The target was a glyoxalase/fosfomycin resistance/dioxygenase domain-containing protein from Bacillota.

Target sequence: MKVERLDRLCIGVPDLEEGKAMFGRTMGLEFEFSGEATMPDGKKVKLAISNQGIELLEIPGKEIHFRSFHFKVDGIEKAAEEVRASGINIISEFKVGNMEEKVMDLFGLRAILIDYPGNDPAKAARGEE

Starting minibinder sequence: SKIVEVDIEFDRPPSPDSPLIRRIITRAIRAAARNGSDELLDALTEFFEANGIRVTVRVRDAS

Here is the predicted structure of the unmutated complex.
């Protein structure tokens, strides 16, 4: 698997606006994207993305927690093929704006392969070029 | 199994949320150290350091 970089961490939060404020106070982060995505099961989820490398996913009723690492790859279908050949399952696939995402369980580590043009994830989330 | 000791220092002054953010970072680091690779652990440490969070990790076997 050829990984270009660790693109971001995804953190689940019970309230998105409170989560953005917490990370703003503690890490000085700004969230250049805030919006919704539709998951493969049809559920709409609210999320925010900081180009500094944090994604917050709103999960009502659940305390703040670490969810996953997001690895940017070049050629997500080839990367997924290599992951499967190594005996690792791709358990979910979805898209956020221009970002293609595939979820894998890497020995108890939730890891997401992500592919989008450029290196501005908030811009990609908005569906821009 | 591995014992992973994590020390975290924020460059910014403490906030009411610092203990919770420290816990999240510690969990991510431990996941990388136990289930990932040295490359992932290095990338994660570099990522936090670029965001004003110094992370020191010590790993030893608990045999």
């Amino acid at each position: 698997m050829k990984v270009e970089r660790l693109d971001r961490l995804c953190i689940g939060v019970p309230d998105l606006e409170e989560g953005k404020a917490m990370f703003g106070r503690t890490m000085g982060l700004e969230f250049e994207f805030s919006g919704e995505a539709t998951m493969p099961d049809g559920k709409k989820v609210k999320l925010a993305i900081s180009n500094q490398g944090i994604e917050l996913l709103e999960i009502p009723g659940k305390e703040i927690h670490f969810r996953s690492f997001h690895f940017k790859v070049d050629g997500i279908e080839k990367a997924a093929e290599e992951v499967r050949a190594s005996g690792i399952n791709i358990i979910s696939e979805f898209k956020v704006g221009n970002m293609e995402e595939k979820v894998m369980d890497l020995f108890g580590l939730r890891a997401i392969l992500i592919d989008y043009p450029g290196n501005d994830p908030a811009k990609a989330a908005r569906g821009e070029e | 199994s591995k014992i992973v000791e994590v020390d975290i220092e924020f460059d910014r002054p403490p906030s009411p949320d610092s203990p919770l953010i420290r816990r999240i970072i510690t969990r991510a680091i431990r996941a990388a150290a136990r289930n990932g690779s040295d490359e992932l652990l290095d990338a994660l440490t570099e990522f936090f350091e670029a965001n004003g969070i110094r992370v020191t990790v010590r790993v030893r076997d608990a045999s």

Binding was never measured; every structure and effect described here is a computed prediction.

The first mutant, F10N, altered the binder's first strand, where Phe10 rested against target Thr26. The model predicted impaired binding relative to the starting design, which served as the reference. No reliable complex emerged, perhaps because the small amide could not supply the ring's nonpolar surface.

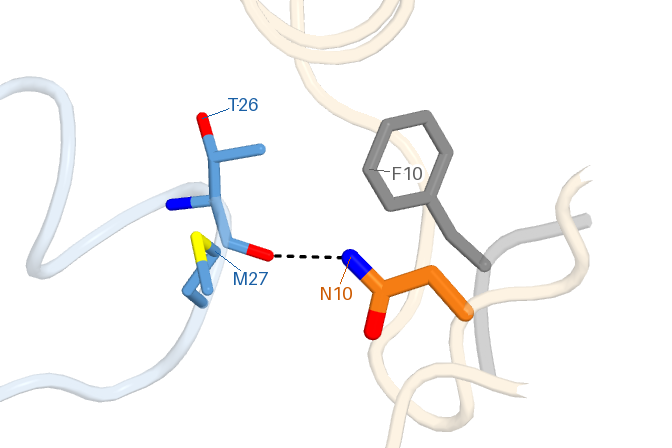
F10N beside target Thr26 and Met27, with the old side chain gray, the new one orange and target residues blue. These views use one predicted model apiece and draw its polar contacts as dashes; the discussion ignores those that don't recur across predictions.

F48Y added a hydroxyl to Phe48 of the binder's second helix, which touched target Leu9. This mutant was predicted to engage the target less strongly than the reference did. Its placement was uncertain; burying a hydroxyl among nonpolar groups probably cost too much.

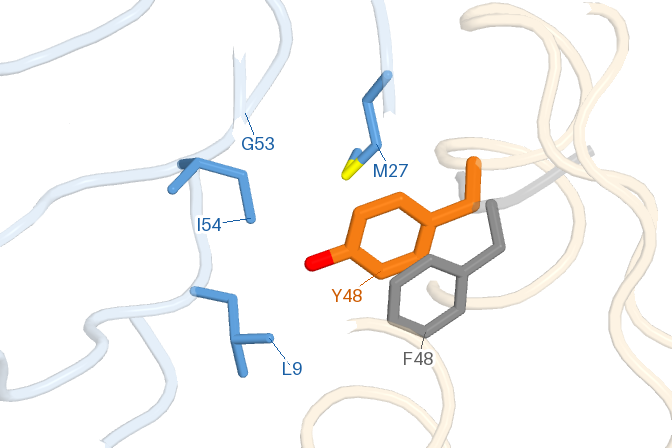
F48Y with target Leu9, Met27 and Ile54.

A28M lengthened Ala28, which faced target Phe66 and Phe69 from the binder's first helix. Predicted binding was impaired. The model found no convincing fit, suggesting that these rings left little room beyond a methyl group.

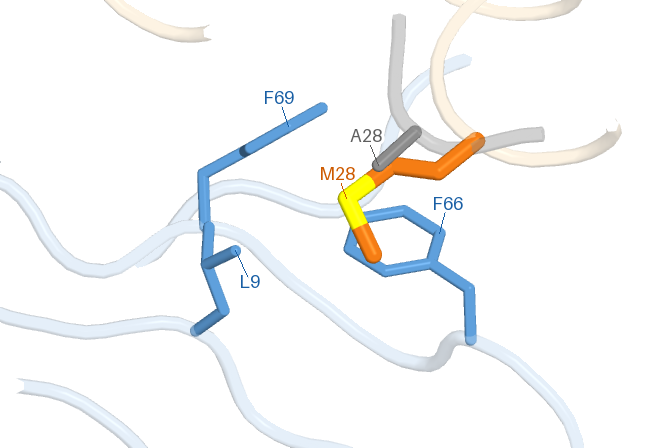
A28M with target Leu9, Phe66 and Phe69.

R12H changed a binder loop residue, Arg12, that lay against target Met27 and Gly28. The model indicated weaker binding and no dependable arrangement. Histidine may have lacked the reach and flexibility to follow this target surface.

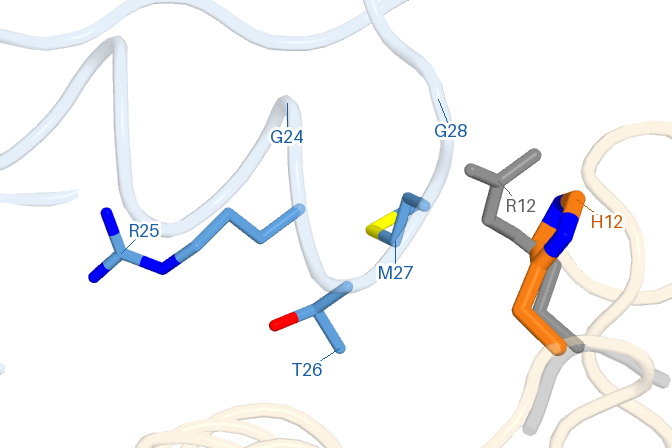
R12H near target Thr26, Met27 and Gly28.

F10Y returned to binder Phe10, the neighbor of target Thr26. The mutant was expected to bind less strongly than the reference, and its position was unresolved. Since asparagine had also fared poorly, this site seemed to disfavor polar groups, even on a ring.

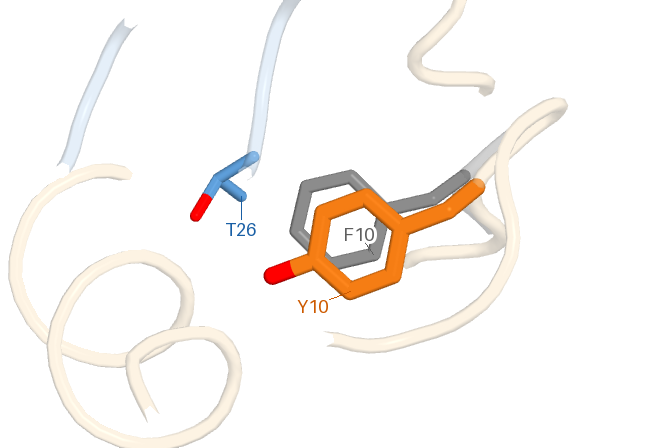
F10Y beside target Thr26.

N51L replaced Asn51 in the binder's second helix, which touched target Met27 and hydrogen-bonded to the backbone of target Gln52. Modelled binding improved, and this mutant became the reference. Leu51 packed against target Met27, Gln52 and Ile54, and nonpolar burial apparently outweighed the lost hydrogen bond. Elsewhere, binder Ala28, Ala32 and Phe47 gained contact with target Leu9, Phe69 and Arg8, respectively, while binder Ile24 left target His65.

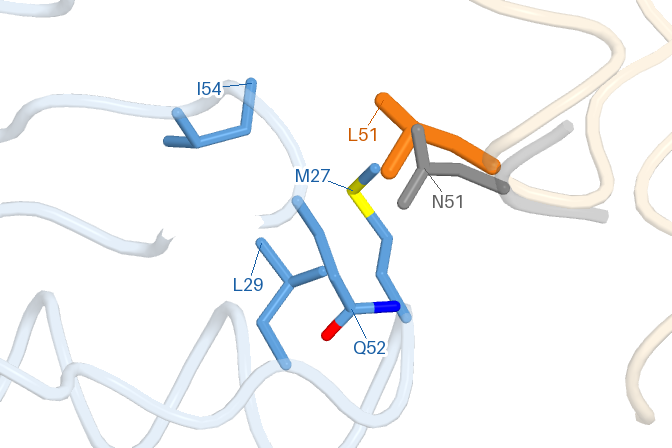
N51L among target Met27, Leu29, Gln52 and Ile54.

A28L/L40Q/L44F changed three binder residues around target Phe69. Ala28 also touched target Leu9 and Phe66, Leu40 touched target Phe71, and Leu44 touched target Leu6. The prediction was for impaired binding, without a trustworthy complex. Crowding at positions 28 and 44 or polarity at 40 could each have been responsible.

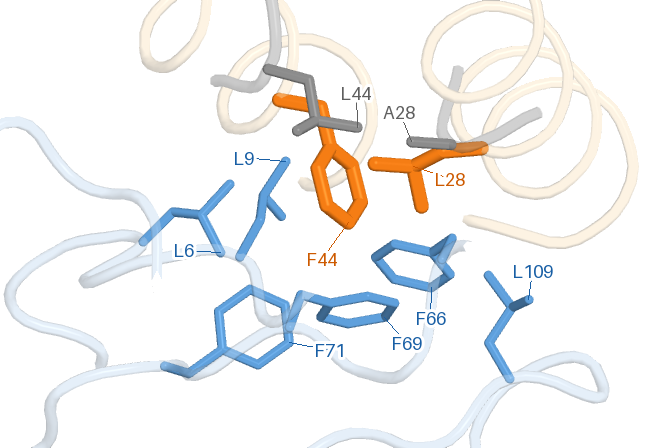
A28L and L44F with target Leu6, Leu9, Phe66 and Phe69.

A28N/A31E/A43D made three binder alanines polar. Ala28 sat against target Leu9, Phe66 and Phe69, Ala31 grazed target Phe66 and Leu109, and Ala43 grazed target Leu6. The computed interaction was weaker than that of the reference. No clear binding mode remained, plausibly because polar groups faced a greasy surface, although their effects could not be separated.

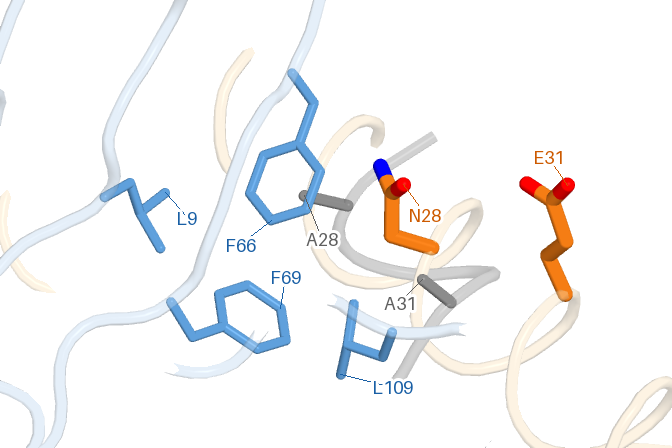
A28N and A31E near target Phe66, Phe69 and Leu109.

L20M exchanged Leu20 of the binder's first helix, which contacted target Met22 and Ile64. Predicted binding was essentially preserved, and the reference was retained. Met20 kept both partners, although binder Ala28 lost target Leu9. Either medium-sized hydrophobic side chain seemed adequate here.

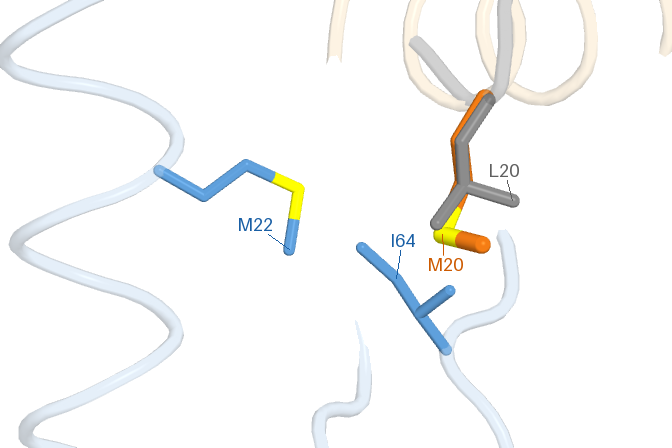
L20M between target Met22 and Ile64.

R12H/A28K/N35I altered binder Arg12, beside target Met27 and Gly28; Ala28, against target Leu9, Phe66 and Phe69; and Asn35, which only brushed target Phe107 and Leu109. The model predicted severely impaired binding and could not place the binder reliably. R12H had already been unfavorable alone, and a long, charged lysine at position 28 probably added to the damage. The effect of N35I remained unknown.

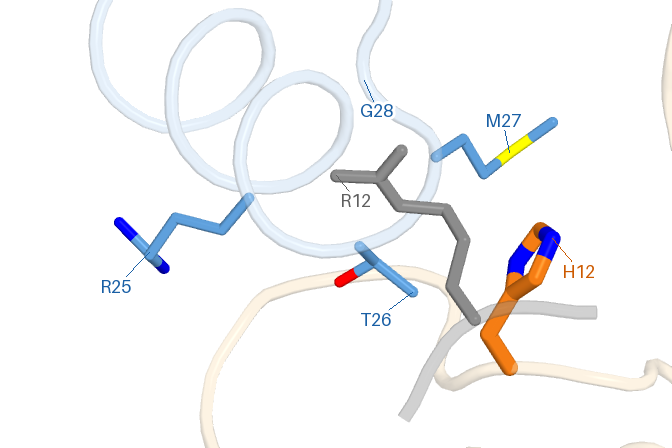
R12H, with the mutant overlaid on the earlier design's pose, near target Met27 and Gly28.

N35A shortened Asn35 of the binder's first helix, at the fringe of target Phe107 and Leu109. This mutant was predicted to engage the target far more strongly than the reference did, and took its place. Ala35 packed against both residues, and binder Phe48 reached target Phe69, while binder Ala28 lost target Leu9. Removing the amide probably let the helix settle against this nonpolar patch, and alanine also favors helical structure.

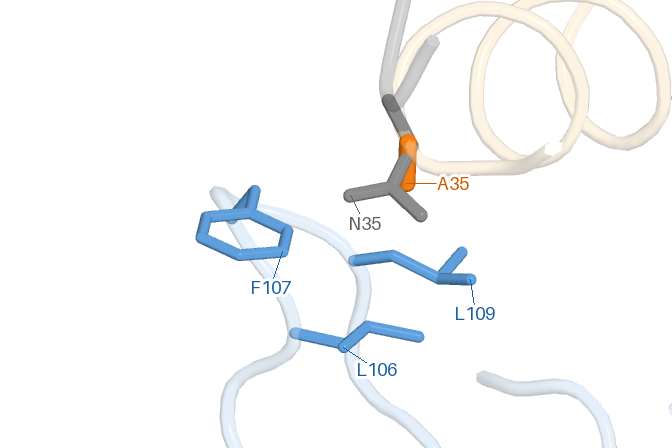
N35A with target Leu106, Phe107 and Leu109.

R27Q replaced Arg27, a residue of the binder's first helix with no persistent target contact. Computed binding was impaired. Gln27 touched target Phe66 and hydrogen-bonded to its backbone, and binder Phe47 gained target Ile54. However, binder Ala35 lost target Leu109 and binder Phe48 lost target Phe69, so the new bond may have come at the expense of more valuable packing.

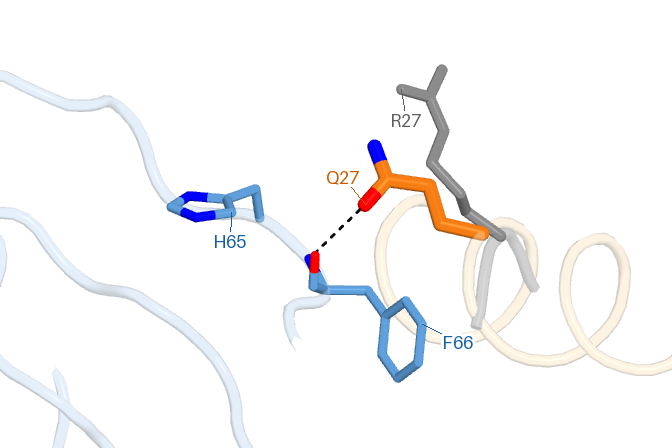
R27Q beside target His65 and Phe66.

S15T/I24V/A43E changed binder Ser15, a loop residue hydrogen-bonded to target Thr26; Ile24, which touched target Ile11, Ile64 and Phe66; and Ala43, which skimmed target Leu6. The model indicated improved binding, making this mutant the reference. Thr15 kept the hydrogen bond and added target Arg25, Val24 kept its partners and added target His65, and Glu43 lay only loosely against target Arg5 and Leu6. Binder Ala28 regained target Leu9. A snugger fit was a plausible explanation, but no single replacement could be credited.

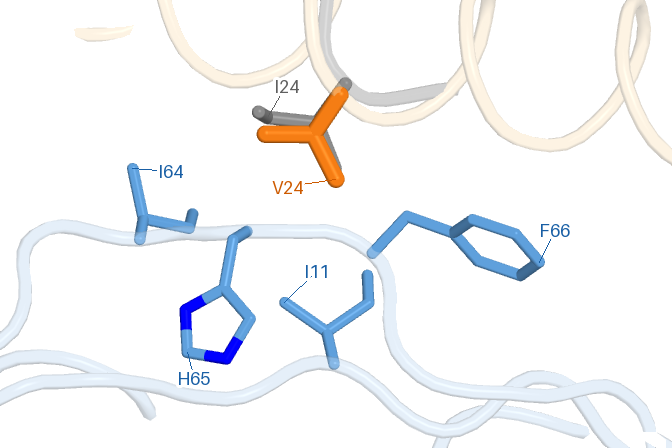
I24V among target Ile11, Ile64, His65 and Phe66.

D61P altered Asp61 in the binder's second strand, which made no lasting contact with the target. The mutant was expected to bind about as strongly as the reference, which was kept. Pro61 also stayed clear of the interface, probably explaining the tolerance.

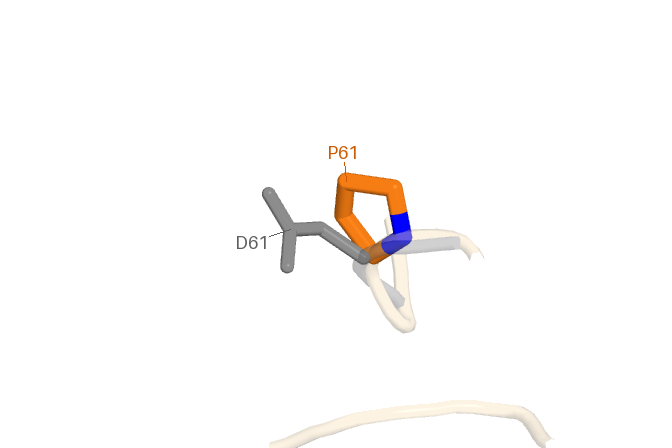
D61P, with no target residue near enough to be drawn.

I21Y placed an aromatic ring in the binder's first helix, where Ile21 nestled against target Met22, Phe23 and Thr26. Predicted binding was greatly impaired. No credible complex formed, suggesting that tyrosine was too bulky or too polar for this niche.

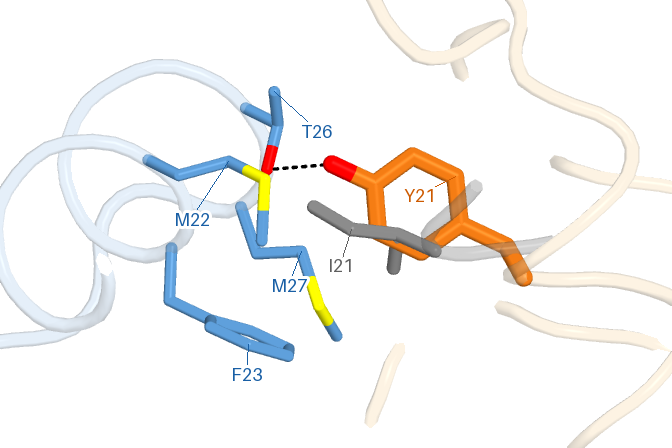
I21Y with target Met22, Phe23, Thr26 and Met27.

L44R introduced a charge into the binder's second helix, where Leu44 lay against target Leu6 and Phe69. The model predicted much weaker binding and gave no settled orientation. Arginine probably could not be buried between these hydrophobic side chains.

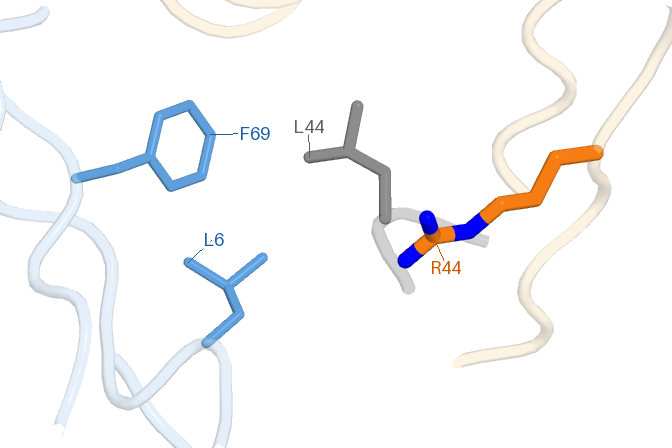
L44R, with the mutant overlaid on the earlier design's pose, beside target Leu6 and Phe69.

S18G/R27Q/A31E changed the binder's first helix, where Ser18 glanced off target Thr26, Arg27 had no stable partner, and Ala31 touched target Phe66. This mutant was predicted to bind less strongly than the reference. Gly18 and Glu31 kept their predecessors' contacts, Gln27 again bonded to the backbone of target Phe66, and binder Arg23 formed a salt bridge with target Glu63. Against this, binder Asp17 approached the like-charged target Glu18, binder Ile25 lost target Met27, and binder Phe48 lost target Phe69. That last loss had also accompanied R27Q alone, which may account for some of the decline.

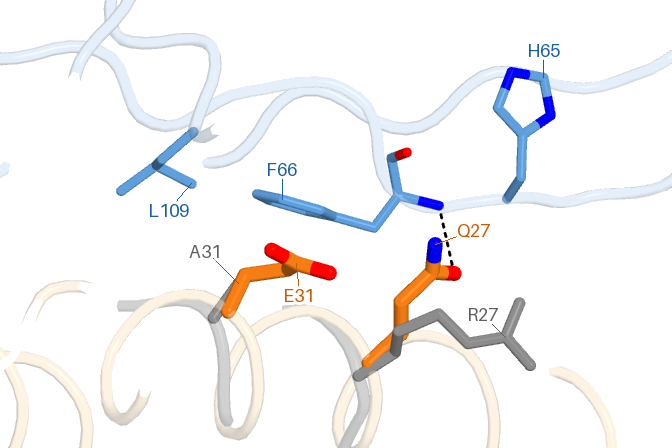
A31E and R27Q near target His65, Phe66 and Leu109.

The best design overall carried S15T/I24V/N35A/A43E/N51L. It had a confidently modelled interface and was predicted to bind far better than the starting design.

Final sequence: SKIVEVDIEFDRPPTPDSPLIRRVITRAIRAAARAGSDELLDELTEFFEALGIRVTVRVRDAS

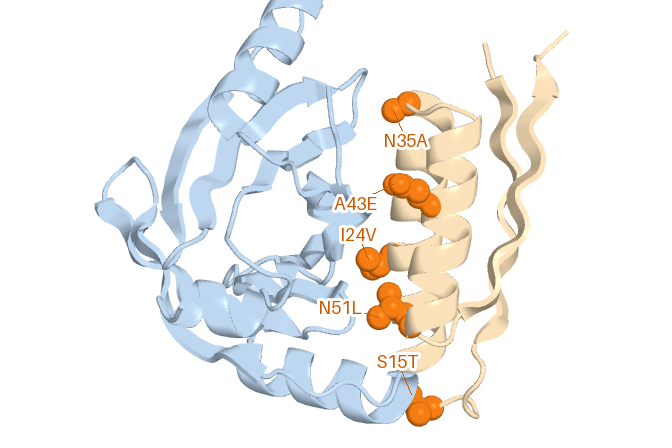
The final complex, with the target pale blue, the binder pale orange and side chains that differ from the start as orange spheres.

Taken together, the predictions favored a closely fitted, largely nonpolar face built from the binder's two helices. Small residues suited the positions facing target Phe66, Phe69 and Leu109, particularly alanine at binder positions 28 and 35. Medium hydrophobic residues suited the first helix: leucine or methionine at 20, isoleucine at 21, and valine or isoleucine at 24, covering target Ile11, Met22, Phe23 and Ile64. On the second helix, binder Leu40, Leu44, Phe47, Phe48 and Leu51 covered target Leu6, Leu9, Met27, Ile54, Phe69 and Phe71.

Polar contacts belonged at the rim, where binder Thr15 hydrogen-bonded to target Thr26 and binder Asp17 paired with target Arg25; binder Phe10 and Arg12 were best left unchanged. The predictions argued against enlarging binder position 28, placing tyrosine at 10, 21 or 48, burying a charge at 44, or trading hydrophobic packing for an isolated hydrogen bond.